Scientist: The target is an AsnC/Lrp-family transcription regulator protein, or possibly just its ligand binding domain, from an unclassified Candidatus Altiarchaeales archaeon.

Its sequence is: MSEQLDEIDRELINQLQNNPEIDIEELRDIINHNLNRRLSISTIYHRKNKLLDNKILRSEYAPDYLKINKATLCFIALKFEGHEENIFQQLREMNNVMEVHAVGGQYDAFLKVRGRDIHEIADLVFQIRTDYPIVKTTEIFFVLKTEKETLSIGI

The starting design, an 86-residue minibinder, is: SAEAIRKIFAKIKKRFPGVQLLTQKEADEILKSEASKGKIFFRLGIEIDGEPSVVQVPFEDLKNMSKEQRKEFIDLLGQLLEEMKQ

Folding the sequences together gives this model.
Amino acid sequence: MSEQLDEIDRELINQLQNNPEIDIEELRDIINHNLNRRLSISTIYHRKNKLLDNKILRSEYAPDYLKINKATLCFIALKFEGHEENIFQQLREMNNVMEVHAVGGQYDAFLKVRGRDIHEIADLVFQIRTDYPIVKTTEIFFVLKTEKETLSIGI
Amino acid sequence: SAEAIRKIFAKIKKRFPGVQLLTQKEADEILKSEASKGKIFFRLGIEIDGEPSVVQVPFEDLKNMSKEQRKEFIDLLGQLLEEMKQ
Repeated sequence: MSEQLDEIDRELINQLQNNPEIDIEELRDIINHNLNRRLSISTIYHRKNKLLDNKILRSEYAPDYLKINKATLCFIALKFEGHEENIFQQLREMNNVMEVHAVGGQYDAFLKVRGRDIHEIADLVFQIRTDYPIVKTTEIFFVLKTEKETLSIGI
Repeated sequence: SAEAIRKIFAKIKKRFPGVQLLTQKEADEILKSEASKGKIFFRLGIEIDGEPSVVQVPFEDLKNMSKEQRKEFIDLLGQLLEEMKQ
């Protein structure tokens, strides 16, 4: 069982999600202020590295999707009939597919997908339907406006 | 507007008569129906007057379209999406 996150870990996780490129001195100062502590830079550095080494935090670049011509966002619900051993593996390998979720309810899988425009999305769906006959139904939910999209979560 | 969306769908229906406009409830019932278990559908979720709806077509209809017809169909769906954004 992993060690529990303490107050320093929680503050680090929150601050690093807010500003991943924060200077270590500023990070220390914020944490010391918020927790009423007097932690050294060495302590902050060690605790940050422990979070990273234990894979509690990870870093990824997220592009500006408009600038890379992938601004069209949709969610695709899939309904299967039967079982295809490799369907989820195949979905995970598709470049336009950013998330693949097995879900409960009327559909069996839920995908987050980005593309250039509706044609690229339609081509992907047609390819899925053609290559995997067990996909009984696809329903495409185009995002008309994103009000919030983040990997961050406060603790 | 809802009127503009209905006009675009009427054009879709005239050009592609196999296309259906369903309430979300009707679409859900088709998914559950034993008669539809062997049928394969392409669906696009939309909203009309604040109500969720589904544009649906049998996948066989899409497969039987020429490349040009399918492009035209998708272009018309794109017009629906642009109208929904306004």

Where is the site?

Colleague: It spans a target helix from I118 to T130, a strand from K136 to F142, and loop residues including Q106, Y107 and L144. All structures and outcomes here are computed predictions, not laboratory measurements. Each step mutates the best binder so far, which we call the template.

Scientist: Is L31I+G45S+R70H predicted to be harmful or helpful?

Colleague: Very harmful, apparently. In the template, L31 in helix 2 rests against target Y107 and T137, G45 in strand 2 hydrogen-bonds backbone to backbone with target I140, and R70 in helix 4 lies on target F126. The variant has no reliable placement, and the blame can't be divided.

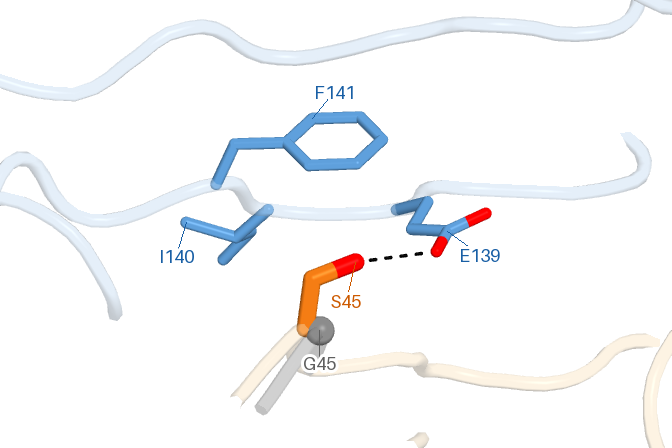
G45S near target E139, I140 and F141, with the old residue gray, the new one orange and the target's residues blue. Dashes in these pictures mark polar contacts in a single prediction; only those that persist from model to model count as bonds in the text.

Scientist: Does R43H+L62M+L77F lose predicted affinity?

Colleague: Yes, affinity is lost. R43, in strand 2, hydrogen-bonds to target Y107 and lies along T137 and E139, while L62 in helix 3 and L77 in helix 4 only graze target F126 and I118. The variant's position is uncertain, so its contacts offer no explanation.

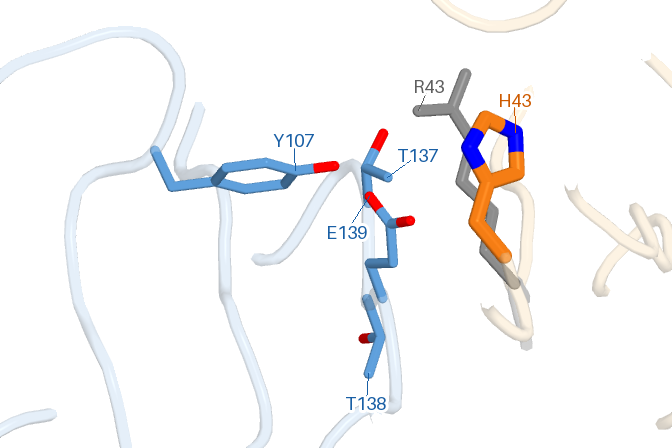
R43H with target Y107, T137, T138 and E139.

Scientist: Does G78M weaken or strengthen the modelled association?

Colleague: Weakens it greatly. G78, in helix 4, just brushes target I118, and with methionine no convincing complex forms. I infer that the helix leaves too little room there for a long side chain.

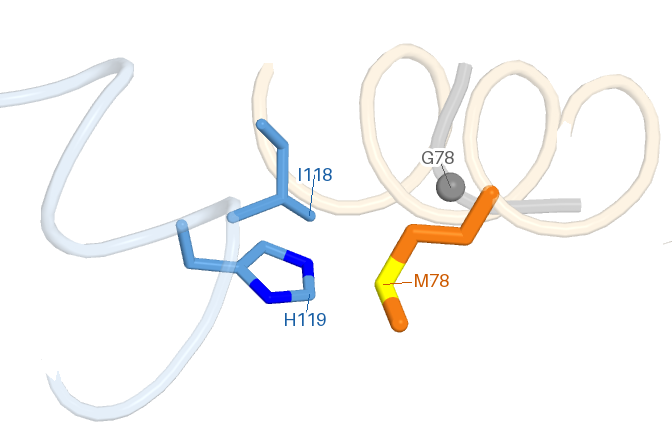
G78M beside target I118 and H119.

Scientist: Real talk, is F59H bad news for predicted binding?

Colleague: No, it's neutral news. F59, in helix 3, packs against target F126 and R129. Histidine keeps the R129 contact and adds a hydrogen bond, but leaves F126. Binder F42 picks up F126 as K63 lets go, and binder I40 loses R129. The exchanges seem to cancel, and the template stays.

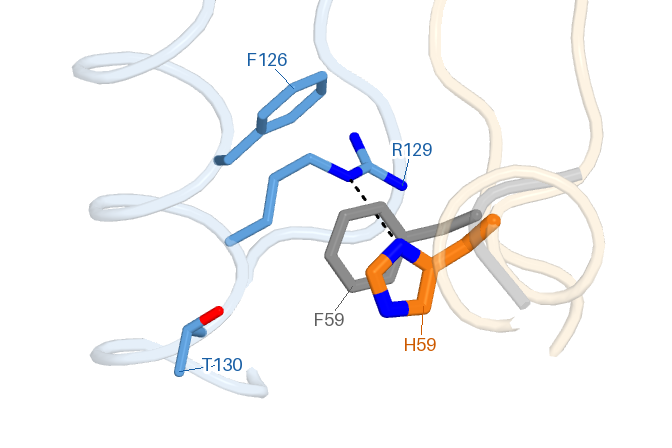
F59H with target F126, R129 and T130.

Scientist: Does I40Q+G45W+R70M enhance computed binding?

Colleague: No, it reduces it sharply. I40, in a loop, normally nestles against target R129 and K136, and the other mutations alter the positions facing target I140 and F126. No dependable arrangement emerges. Tryptophan might crowd the paired strands, but it isn't tested alone.

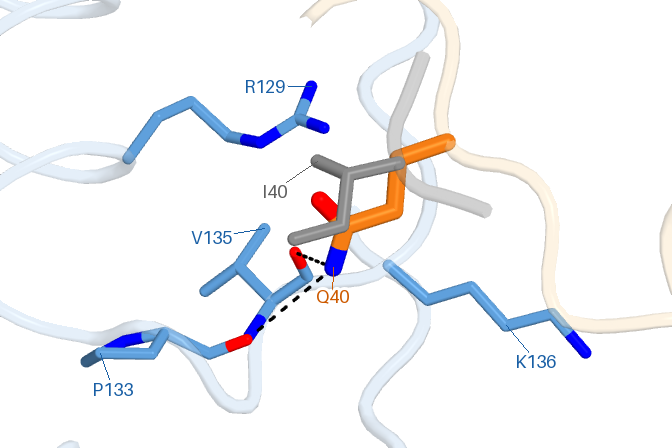
I40Q near target R129, P133, V135 and K136.

Scientist: Is Q24S+L31T+L81F harmful or helpful in the prediction?

Colleague: Harmful, apparently. In helix 2, Q24 skims target E139 and L31 meets target Y107 and T137. L81, in helix 4, sits against target I118 and F142. A more polar threonine or a bulkier phenylalanine could upset that packing, but the variant's placement is too doubtful to tell.

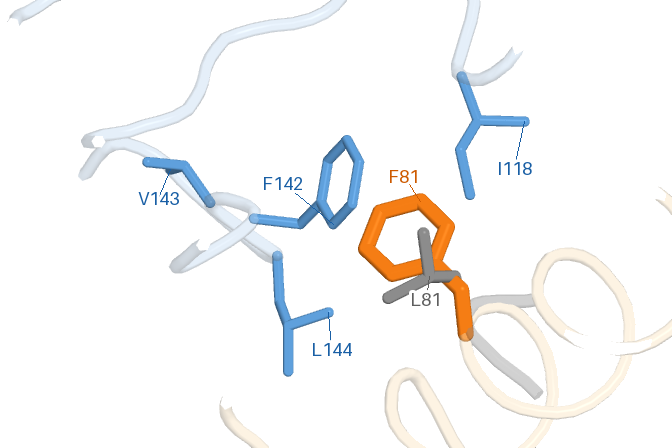
L81F among target I118, F142, V143 and L144.

Scientist: Does R43Q+L44M+G45A lose predicted affinity?

Colleague: No, it gains a great deal and becomes the template. All three sit in strand 2, which keeps its backbone bonds to target T138 and I140. Q43 gives up arginine's contacts with target Y107 and T137, and hydrogen-bonds to E139. M44 keeps target F142 but leaves I140. A45 adds a methyl group against target F141.

Elsewhere, binder D28 gains a hydrogen bond to target Q106, while binder L31, K63 and L81 lose target Y107, F126 and I118, respectively. The strands may fit together more snugly, though no single mutation can claim the credit.

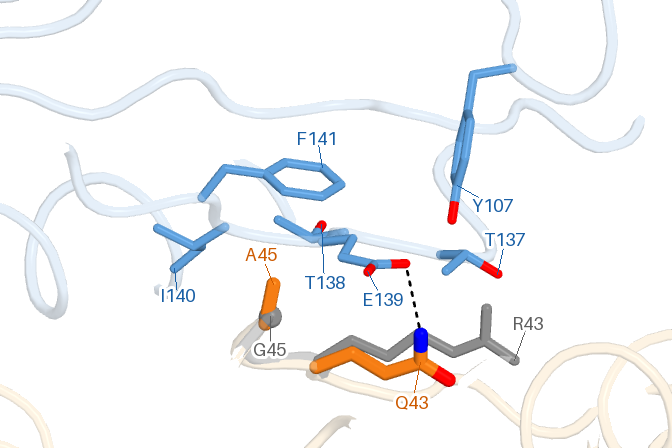
R43Q and G45A along target Y107 and T137 through F141.

Scientist: Does Q24R weaken or strengthen the predicted association?

Colleague: Strengthens it, and the template now carries it. From helix 2, glutamine hardly reaches target Y107 and E139. Arginine is longer and positively charged, and its salt bridge with E139 probably explains the gain.

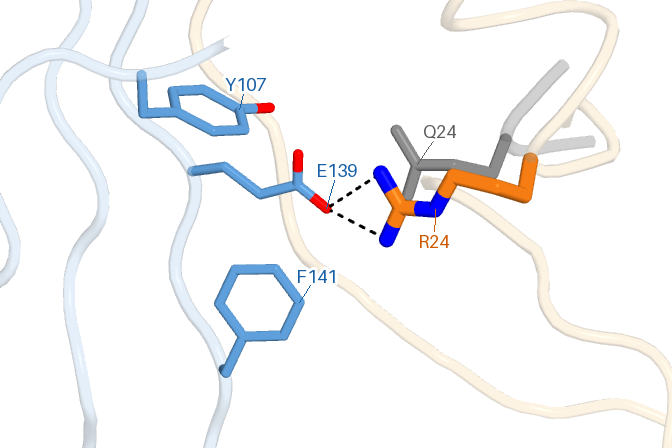
Q24R with target Y107, E139 and F141.

Scientist: Is E47L bad news for modelled binding?

Colleague: No, it's neutral, and isn't kept. Neither glutamate nor leucine at this strand 2 position stays in touch with the target, so removing the charge seems to matter little.

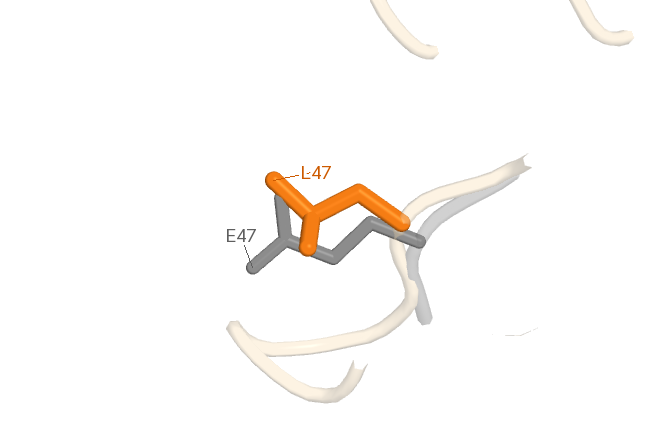
E47L, with no target residue near enough to draw.

Scientist: Does S33E+F41M+E47L enhance predicted binding?

Colleague: No, it reduces it. Loop position 33 and strand position 47 make no lasting target contact before or after. F41, in strand 2, pairs its backbone with target K136 and T138, whereas M41 here has a backbone bond to target R129 instead. Lost strand pairing may be the cost, but which mutation causes it is unclear.

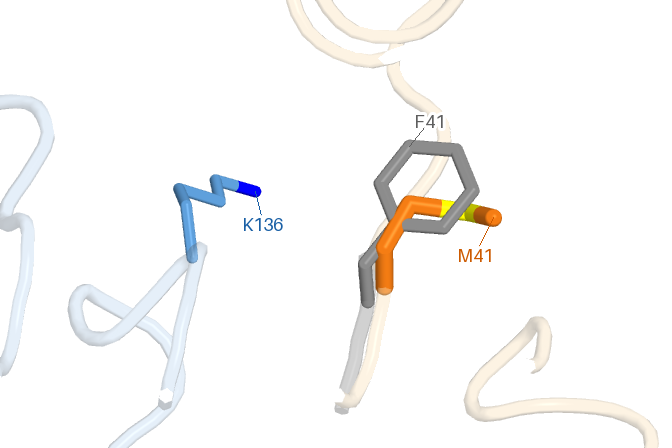
F41M beside target K136.

Scientist: Is Q43N harmful or helpful, as computed?

Colleague: Neither, apparently, so Q43 stays. The shorter asparagine preserves the strand pairing and still touches target E139, but no longer hydrogen-bonds to it. Binder D28 loses its bond to target Q106, while binder L31 gains target K79, Q106 and Y107. Those hydrogen bonds look dispensable, or at least replaceable by packing.

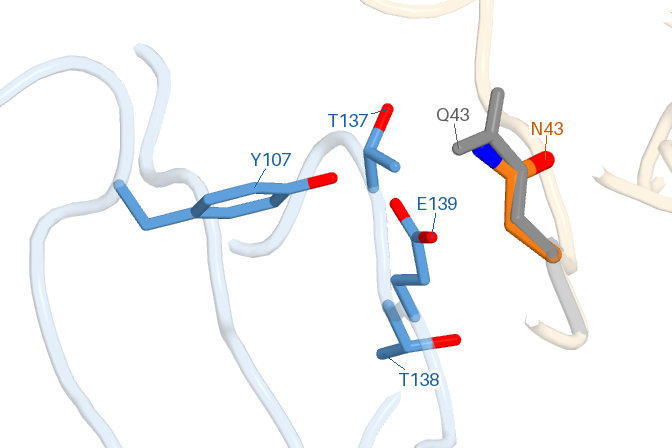
Q43N with target Y107, T137, T138 and E139.

Scientist: Does I40W lose predicted affinity?

Colleague: No, affinity is preserved. In the loop, tryptophan keeps isoleucine's contacts with target R129 and K136, adds V135, and hydrogen-bonds to the backbone of P133 and V135. Binder F42 gains target F126, while binder F59 trades it for V125 and T138. The extra contacts bring no clear benefit, so I40 remains.

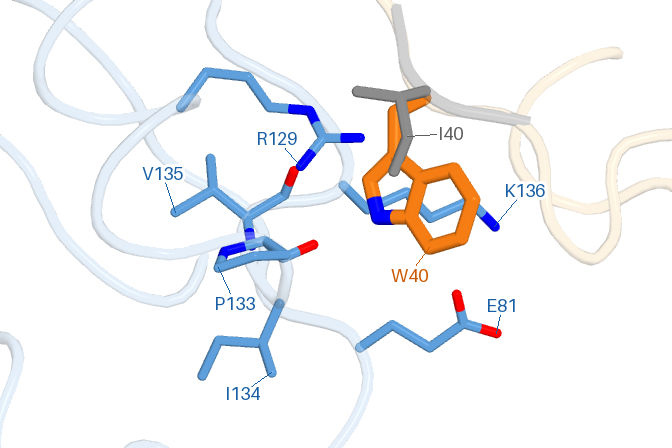
I40W with target E81, R129 and P133 through K136.

Scientist: Does K71L weaken or strengthen the modelled association?

Colleague: Does neither, and the template is unchanged. Lysine and leucine alike only graze target H119 from helix 4, presumably too lightly for charge or hydrophobicity to count.

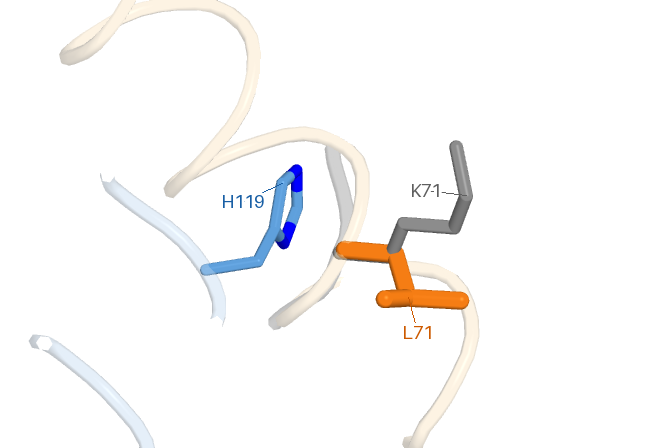
K71L near target H119.

Scientist: Real talk, is A45W+D75Y+K85L bad news for predicted binding?

Colleague: Yes, it suffers badly. Tryptophan replaces the small alanine against target F141. In helix 4, the mutations replace D75, which hydrogen-bonds to target H119, and K85, which leans on target L144. The variant finds no credible position. Crowding at 45 is plausible, but the other changes could contribute.

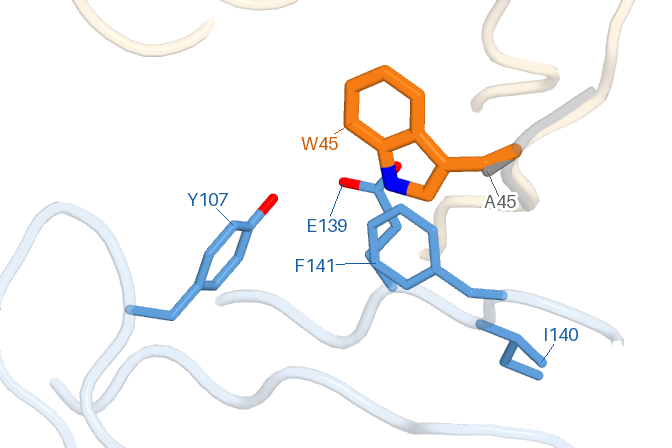
A45W, laid onto the template's pose, with target Y107, E139, I140 and F141.

Scientist: Does A45L enhance computed binding?

Colleague: No, it reduces it greatly. Leucine still touches target F141 and keeps the backbone bond to I140. But binder D28 and Q43 lose their hydrogen bonds to target Q106 and E139, while binder K39 and F41 gain backbone bonds to target K136 and R129. Q43N loses the same bonds without penalty, so they hardly explain this. I suspect the larger side chain nudges the binder out of its fit.

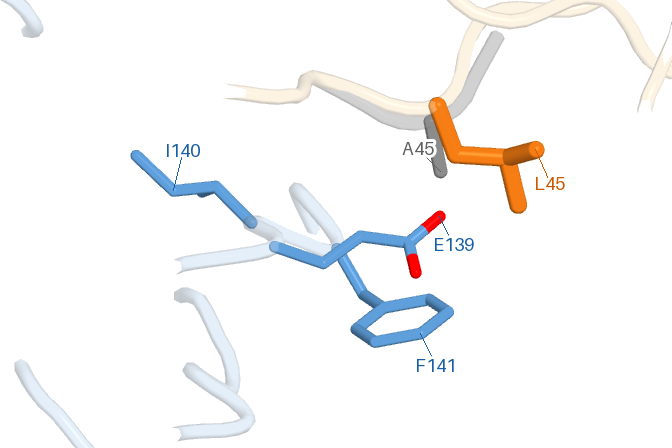
A45L against target E139, I140 and F141.

Scientist: Is F41M+E47L+Q79M predicted to be harmful or helpful?

Colleague: Neither, apparently, and none is kept. This time M41 retains the backbone pairing with target K136 and T138. Position 47 and helix 4's position 79 still lack stable target contacts, and binder L31 regains target Y107. Methionine can evidently serve at 41, which points toward S33E in the earlier loss without isolating it.

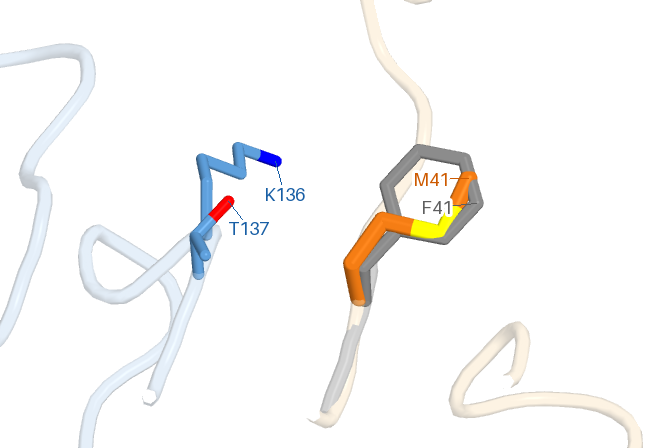
F41M with target K136 and T137.

Scientist: Does I74A+D75E+L77R lose predicted affinity?

Colleague: Yes, a great deal. All are in helix 4, where I74 packs against target I118, H119 and A122, D75 bonds to H119, and L77 brushes I118. The variant can't be placed with any certainty. Alanine may leave a cavity and arginine may bury a charge, but their effects can't be separated.

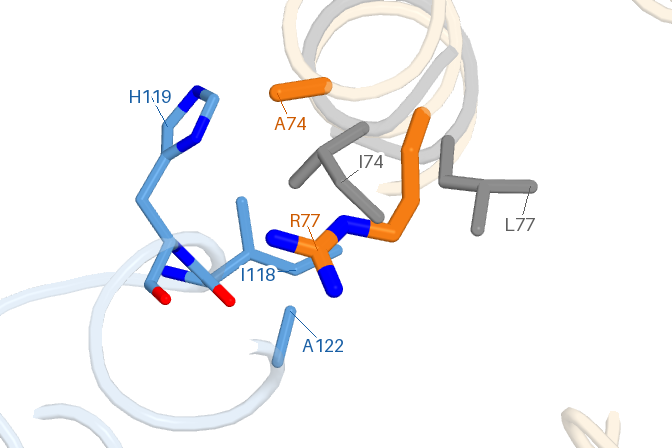
I74A and L77R, laid onto the template's pose, with target I118, H119 and A122.

Scientist: Does D28E weaken or strengthen the predicted association?

Colleague: Does neither, so D28 stays. Aspartate in helix 2 hydrogen-bonds to target Q106, whereas the longer glutamate only skims it, and binder L31 slips off target T137. Again, the Q106 bond looks optional.

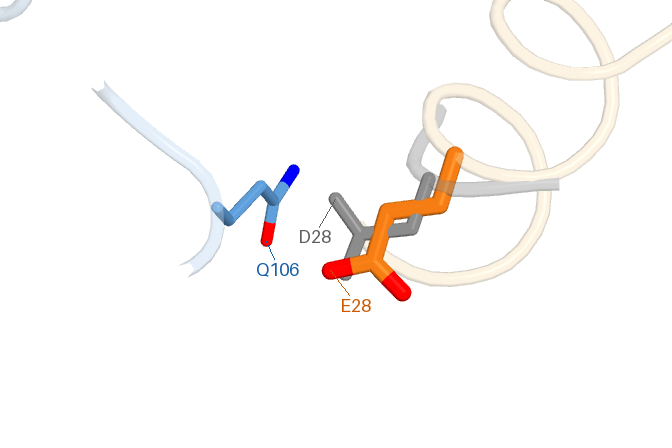
D28E beside target Q106.

Scientist: Which design comes out best overall?

Colleague: The one carrying Q24R+R43Q+L44M+G45A, with a confidently modelled interface and far better predicted binding than the start.

Its sequence is: SAEAIRKIFAKIKKRFPGVQLLTRKEADEILKSEASKGKIFFQMAIEIDGEPSVVQVPFEDLKNMSKEQRKEFIDLLGQLLEEMKQ

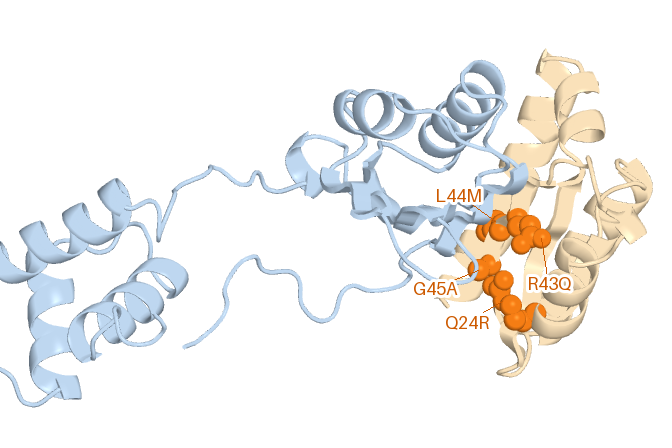
The final complex, with the target pale blue, the binder pale orange and side chains that differ from the start as orange spheres.

Scientist: So what does this target want from a binder?

Colleague: The predictions favor a strand that pairs with the target's own, through the backbones of binder 41, 43 and 45 against target K136, T138 and I140. Along it, they favor hydrophobic F42 against target V125 and I140, M44 against target F142, and a small alanine at 45 against target F141. Target E139 suits a neutral amide at binder 43 and a positive arginine at 24.

The best design also covers the target helix, with F59, L62 and R70 on target F126, I74 on target I118, H119 and A122, and D75 bonded to H119. Binder L81, M84 and K85 cover target F142 and L144. The helix 4 residues among these change only in groups or not at all, so their individual importance is uncertain.

The predictions tolerate the single substitutions tried at binder 28, 40, 47, 59 and 71, where added contacts or hydrophobicity earn nothing clear. What they most plainly disfavor is bulk where space appears tight, namely leucine at 45 and methionine at 78.